Q: Which surface does this minibinder cover on its target, a PLAT domain-containing protein from Pseudomonadota?

The target sequence is: MHKQNKTNVFATSLLALMVLNTADADEVQILAADVENSGGNRWSVNVTLQHDDTGWDHYADNWRVVDGEGSTLGERVLLHPHVDEQPFTRGLGGVVVPEGMTMVYIEAHDSVHGWTPKRLDVDLSKATGGRLRVEAE

The 83-residue starting binder is: SSLLEFLKAKDEKDDEKMIEKIEEMLKEPEFEEAKKQLEDLKEALKNAPEVEVVKAFMRFFPKIAKANPKHEKELDEFFKGNY

A: It covers a patch of loops and neighbouring strands. The binder's Phe61, Pro62 and Ala65 in helix 4, and Leu75 and Phe79 in helix 5, gather around the target's loop residue Trp56, to which binder Asp76 hydrogen-bonds. Phe79 also meets target His80, and binder Lys66 touches target Asp57. On the strands, binder Val54 and Met58 rest against target Val77, with Met58 also reaching target Asp61.

All structures and binding outcomes here are predicted, not measured. Each design is compared with the parent, the best so far.

Q: Should I expect the binder replacement D76H to leave binding intact, or change it?

A: Change it for the worse, by prediction. Histidine replaces a carboxylate that hydrogen-bonds to target Trp56, and may be unable to copy that bond. No reliable bound structure emerges to show this.

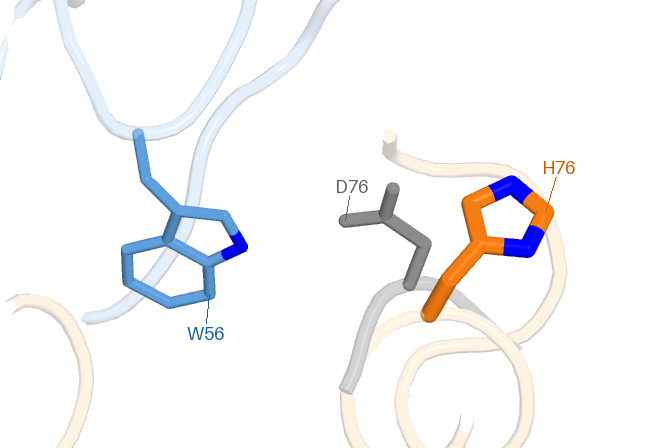
D76H beside target Trp56, with the old side chain gray, the new one orange and target residues blue. Dashes in these pictures mark polar contacts in a single prediction; the text counts only contacts that most of the models share.

Q: Does E72R with F79P represent an improvement?

A: No, a large predicted regression. In helix 5, Glu72 only grazes target Trp56, while Phe79 lies against it and His80. Proline removes the aromatic ring and could distort the helix, but the pose is uncertain and neither replacement is isolated.

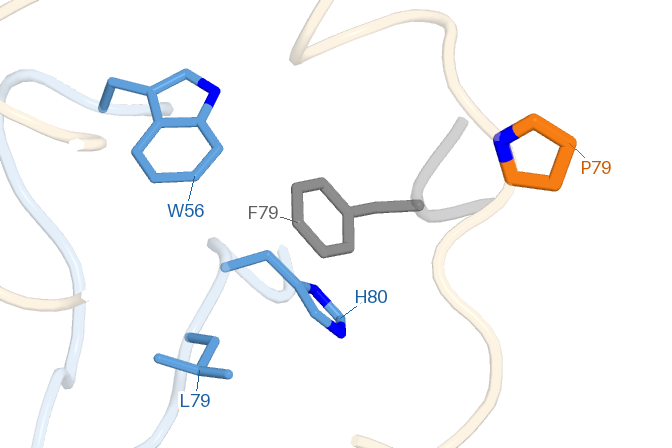
F79P beside target Trp56, Leu79 and His80.

Q: Could you help me understand how D76G affects recognition?

A: Predicted recognition suffers badly, with no dependable pose. Glycine has no side chain to bond with target Trp56, and its flexibility may also loosen helix 5.

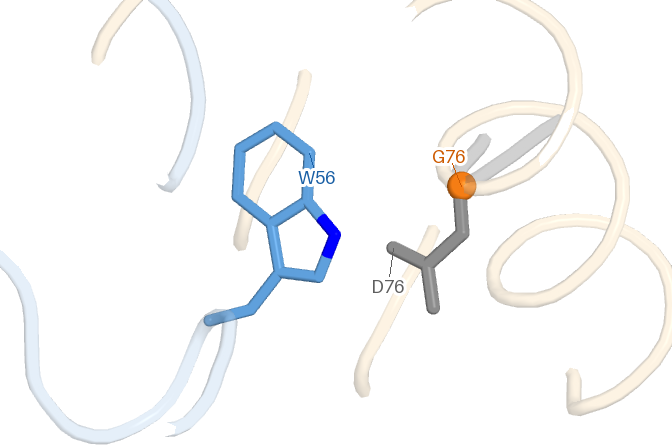
D76G beside target Trp56.

Q: Should E72K with F79W leave binding intact?

A: No, it is predicted to become much worse. Tryptophan stays aromatic but may be too bulky beside target Trp56 and His80, while lysine reverses a charge at the interface's edge. Without a trustworthy pose, either could be responsible.

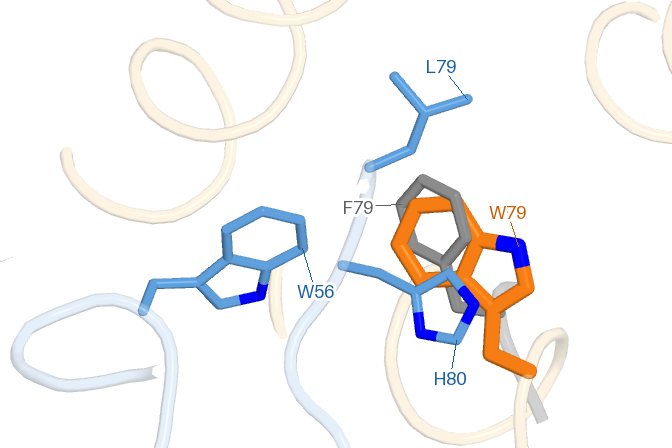
F79W beside target Trp56, Leu79 and His80.

Q: Is P62V with A65K an improvement?

A: No, a computed regression. Both original helix 4 residues sit compactly against target Trp56. A branched valine or long, charged lysine might fit less well, though their placement is unresolved.

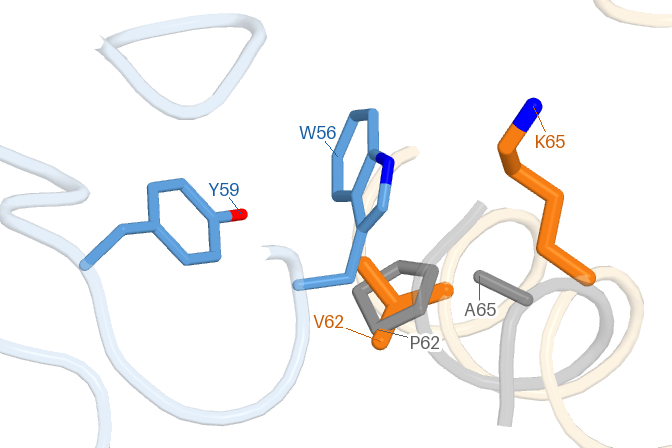
P62V and A65K beside target Trp56 and Tyr59.

Q: How does L75S affect recognition?

A: Recognition is expected to suffer. Leu75 offers target Trp56 a hydrophobic surface that small, polar serine probably cannot supply. The new contacts are uncertain.

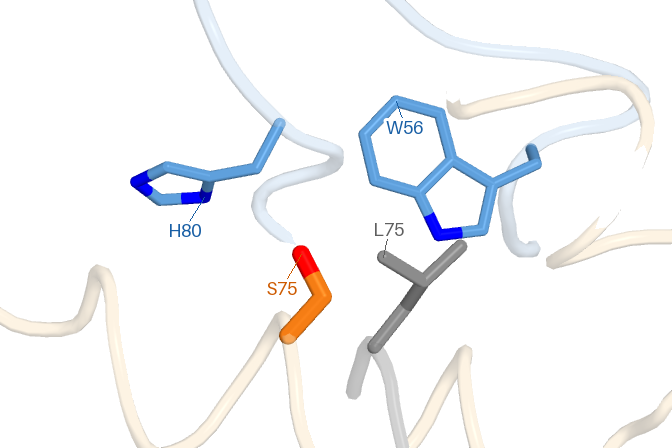
L75S beside target Trp56 and His80.

Q: Would P62M with F79S change binding?

A: Yes, greatly for the worse in the prediction, leaving no settled pose. Two binder residues touching target Trp56 change together: one becomes long and flexible, the other small and polar. Their effects cannot be separated.

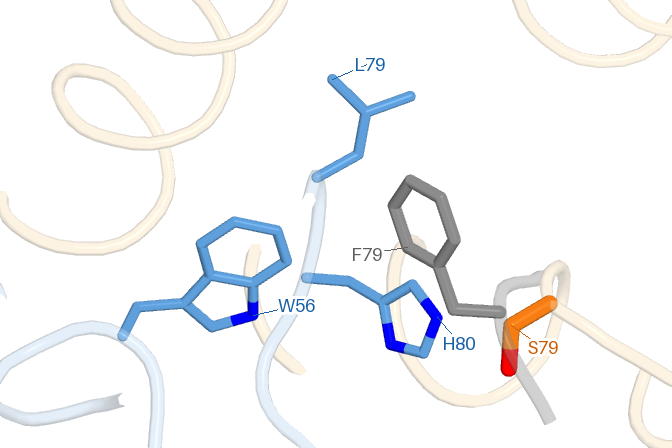
F79S laid onto the parent's pose, with target Trp56, Leu79 and His80.

Q: Does V54S with L75V improve binding?

A: No, it is a predicted regression. Serine puts a hydroxyl where Val54 meets target Val77. At binder position 75, valine is shorter and less suited to a helix than leucine, so it may reach target Trp56 poorly. The pose is too doubtful to say which matters.

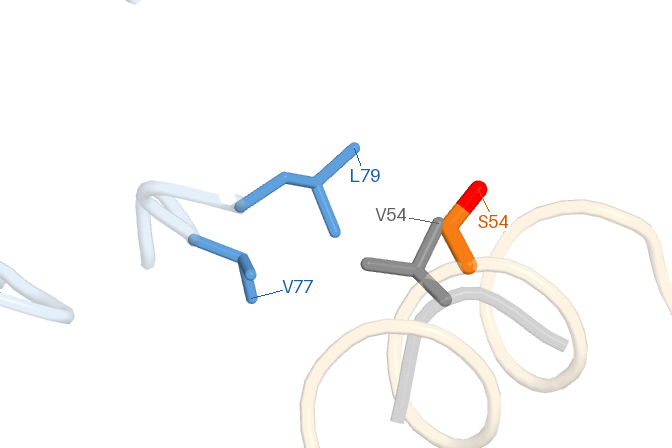
V54S laid onto the parent's pose, with target Val77 and Leu79.

Q: What does P62F do to recognition?

A: Modelled recognition suffers severely. A broad aromatic ring may crowd the spot where proline meets target Trp56, although no convincing complex shows it.

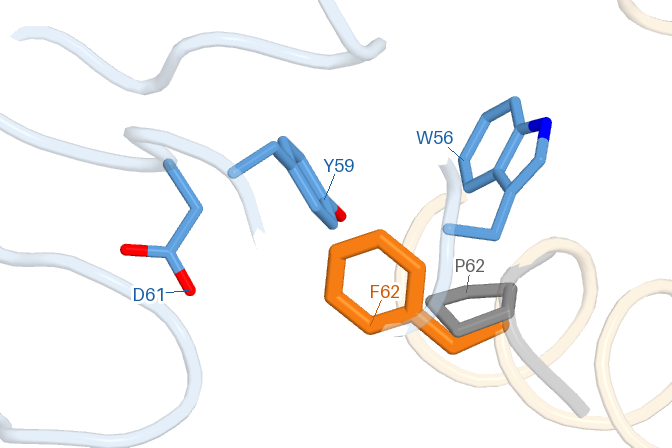
P62F laid onto the parent's pose, with target Trp56, Tyr59 and Asp61.

Q: Should I expect F79N to preserve binding?

A: Expect a change for the worse. The pose is unclear, but a small polar amide probably cannot replace the ring's contact with target Trp56 and His80.

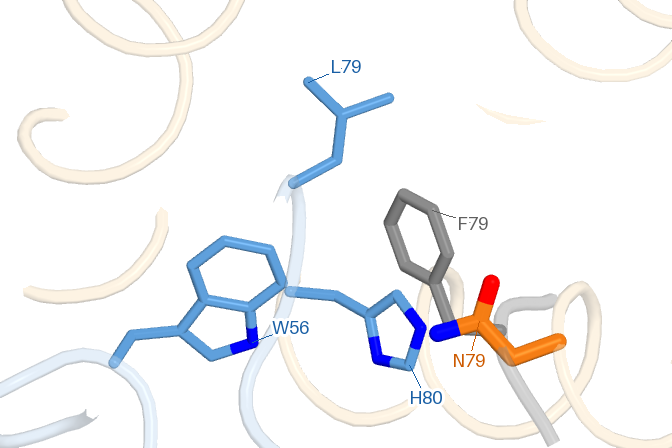
F79N laid onto the parent's pose, with target Trp56, Leu79 and His80.

Q: Is P62S an improvement?

A: No, a large computed regression, without a reliable pose. Serine is small, so crowding alone cannot explain the losses at this position. It may give up proline's contact with target Trp56 and offer nothing in return.

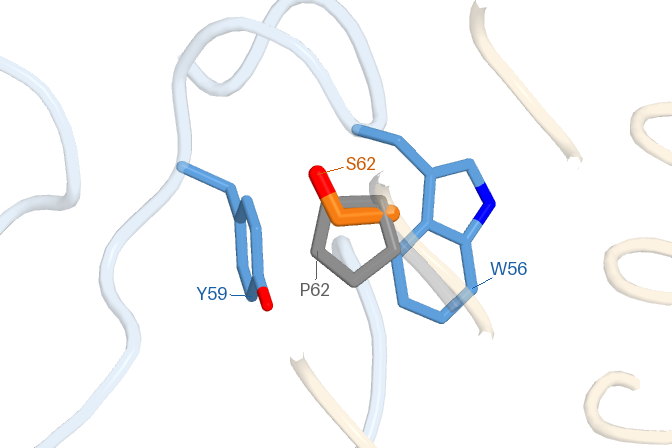
P62S beside target Trp56 and Tyr59.

Q: I wonder how M58R affects recognition.

A: Predicted recognition improves, and this design replaces the starting binder as parent. Arginine keeps methionine's contacts from helix 4 to target Asp61 and Val77, and adds a hydrogen bond to the Asp61 backbone. Its long stem and polar tip seem to suit this mixed surface. Elsewhere, binder Glu72 settles against target Trp56, and binder Phe79 gains target Leu79.

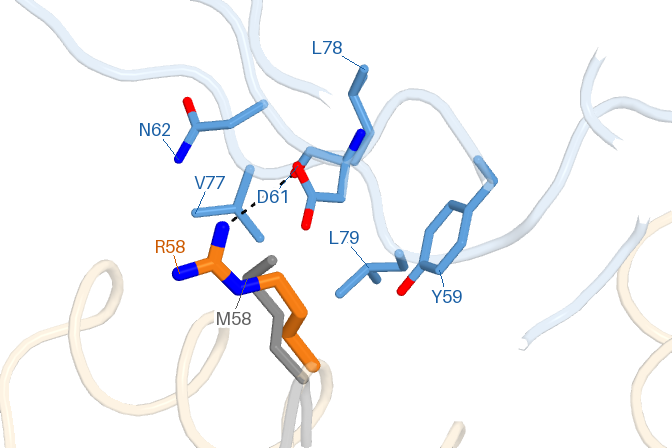
M58R beside target Tyr59, Asp61, Asn62, Val77, Leu78 and Leu79.

Q: On this parent, would F79N leave binding intact?

A: No, predicted binding becomes far worse, with no clear pose. The parent's Phe79 now touches target Trp56, Leu79 and His80, a span asparagine probably cannot cover.

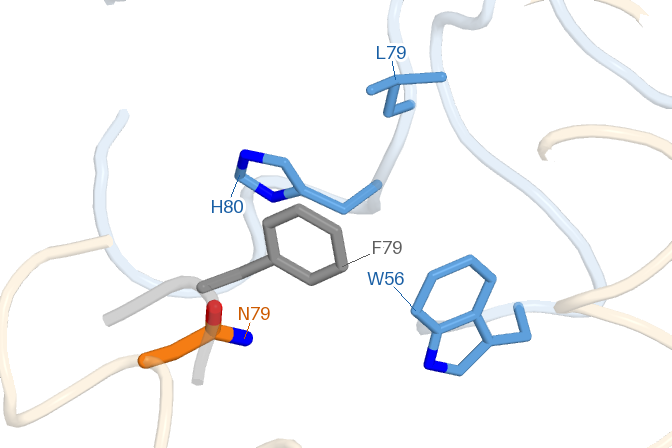
F79N laid onto the parent's pose, with target Trp56, Leu79 and His80.

Q: Does F79L represent an improvement?

A: No, a modelled regression. Leucine still touches target Trp56 and His80 and makes a backbone hydrogen bond to His80, but loses target Leu79. Binder Tyr83 picks up that residue and forms a backbone hydrogen bond to target Arg90. Those gains apparently do not make up for the ring's fit.

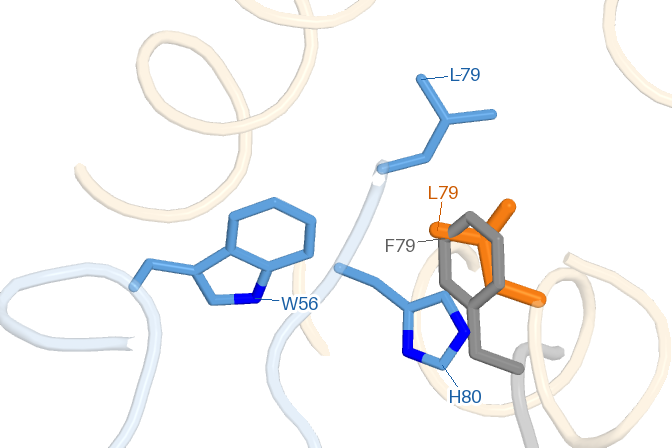
F79L beside target Trp56, Leu79 and His80.

Q: How do K13I and F61M together affect recognition?

A: It is predicted to suffer. Binder position 13, in a loop, has no lasting target contact either way. Met61 keeps phenylalanine's contact with target Trp56 and adds target Leu79, but binder Val54 loses Leu79 and binder Glu72 loses Trp56. That rearrangement may be costly, though K13I could also contribute.

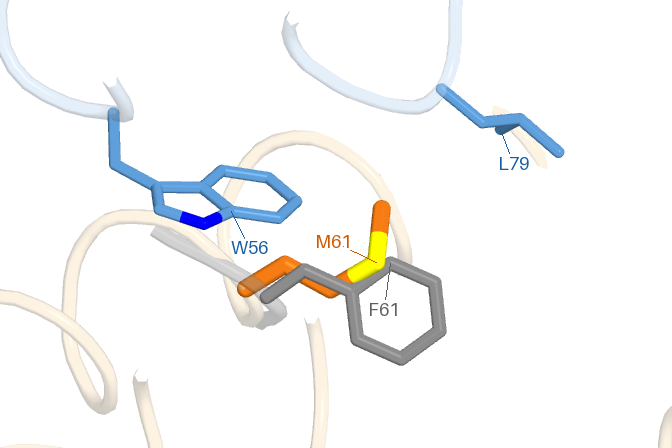
F61M beside target Trp56 and Leu79.

Q: Should I expect F61H with F79E to change binding?

A: Yes, sharply for the worse by prediction. Both phenylalanines against target Trp56 become polar, and glutamate would bring a charge near hydrophobic target Leu79. Burying these groups is plausibly costly, but their positions remain undetermined.

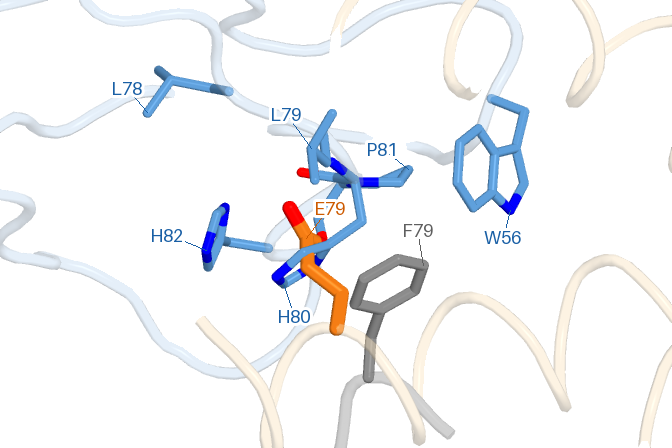
F79E laid onto the parent's pose, with target residues including Trp56, Leu79 and His80.

Q: Is V54A an improvement?

A: Yes, a large predicted improvement, and it joins M58R in the parent. Valine touches target Val77 and Leu79, whereas alanine keeps only Val77, and binder Val51 now meets target Glu75. Alanine is smaller and favors helices, so it may let helix 4 seat better, though the contacts alone do not explain so large a gain.

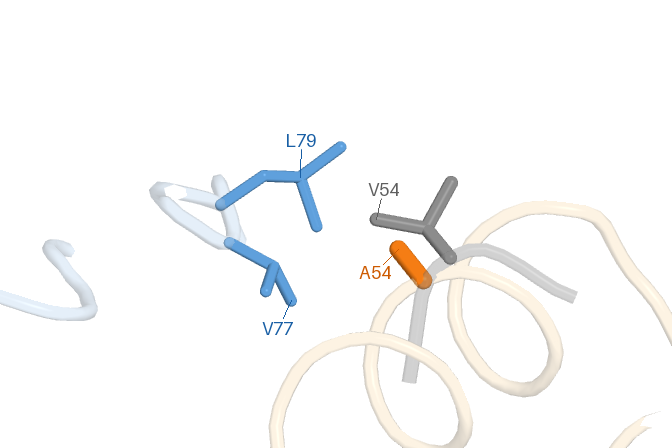
V54A beside target Val77 and Leu79.

Q: What is the effect of K10F with P62R on recognition?

A: Computed recognition improves, and both are kept. In helix 1, Lys10 hardly reaches target Leu79, while phenylalanine rests against it. Pro62 touches target Trp56 and Tyr59 in the parent. Arginine gives up Tyr59 but keeps Trp56, hydrogen-bonds to its backbone and forms a salt bridge with target Asp57.

Binder Lys55 also gains target Val77, and binder Arg58 gains target Tyr59 and a hydrogen bond to the target's Leu78 backbone. Meanwhile, binder Leu75, Asp76 and Phe79 lose their contacts with Trp56, suggesting that helix 4 takes over more of the interface. Neither replacement can be credited alone.

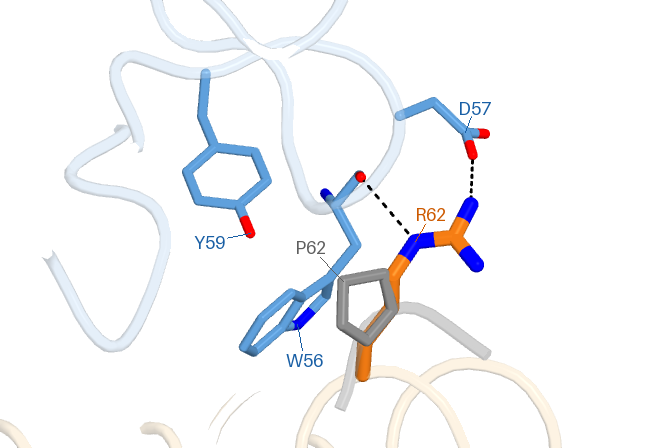
P62R beside target Trp56, Asp57 and Tyr59.

Q: Which design is best overall?

A: The one carrying K10F, V54A, M58R and P62R. It is predicted to bind far better than the start, with a confidently modelled interface.

Its sequence is: SSLLEFLKAFDEKDDEKMIEKIEEMLKEPEFEEAKKQLEDLKEALKNAPEVEVAKAFRRFFRKIAKANPKHEKELDEFFKGNY

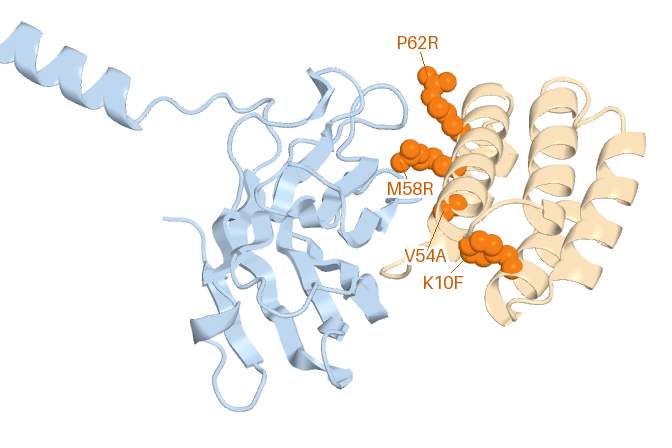
The whole final complex, with the target pale blue, the binder pale orange and side chains that differ from the start as orange spheres.

Q: What does this target want from a binder?

A: The predictions favor hydrophobic cover for target Trp56, Val77 and Leu79, bordered by polar bonds, mostly from helix 4. On the binder, that means a small alanine at 54 against Val77, with Phe61 and Ala65 against Trp56. Arginines at 58 and 62 both pack and bond to the target's backbone, although Arg62 is supported only alongside Phe10. Binder Lys55 pairs with target Glu75, and binder Arg62 and Lys66 with target Asp57. Beyond helix 4, the binder's aromatic Phe10 and Tyr83 cover target Leu79, and its Phe79 meets target His80.

The predictions argue against exchanging binder Phe79, even for leucine, and against phenylalanine or serine at 62. They also disfavor serine at 75 and histidine or glycine at 76 in the starting binder, even though those positions no longer hold Trp56 in the final design.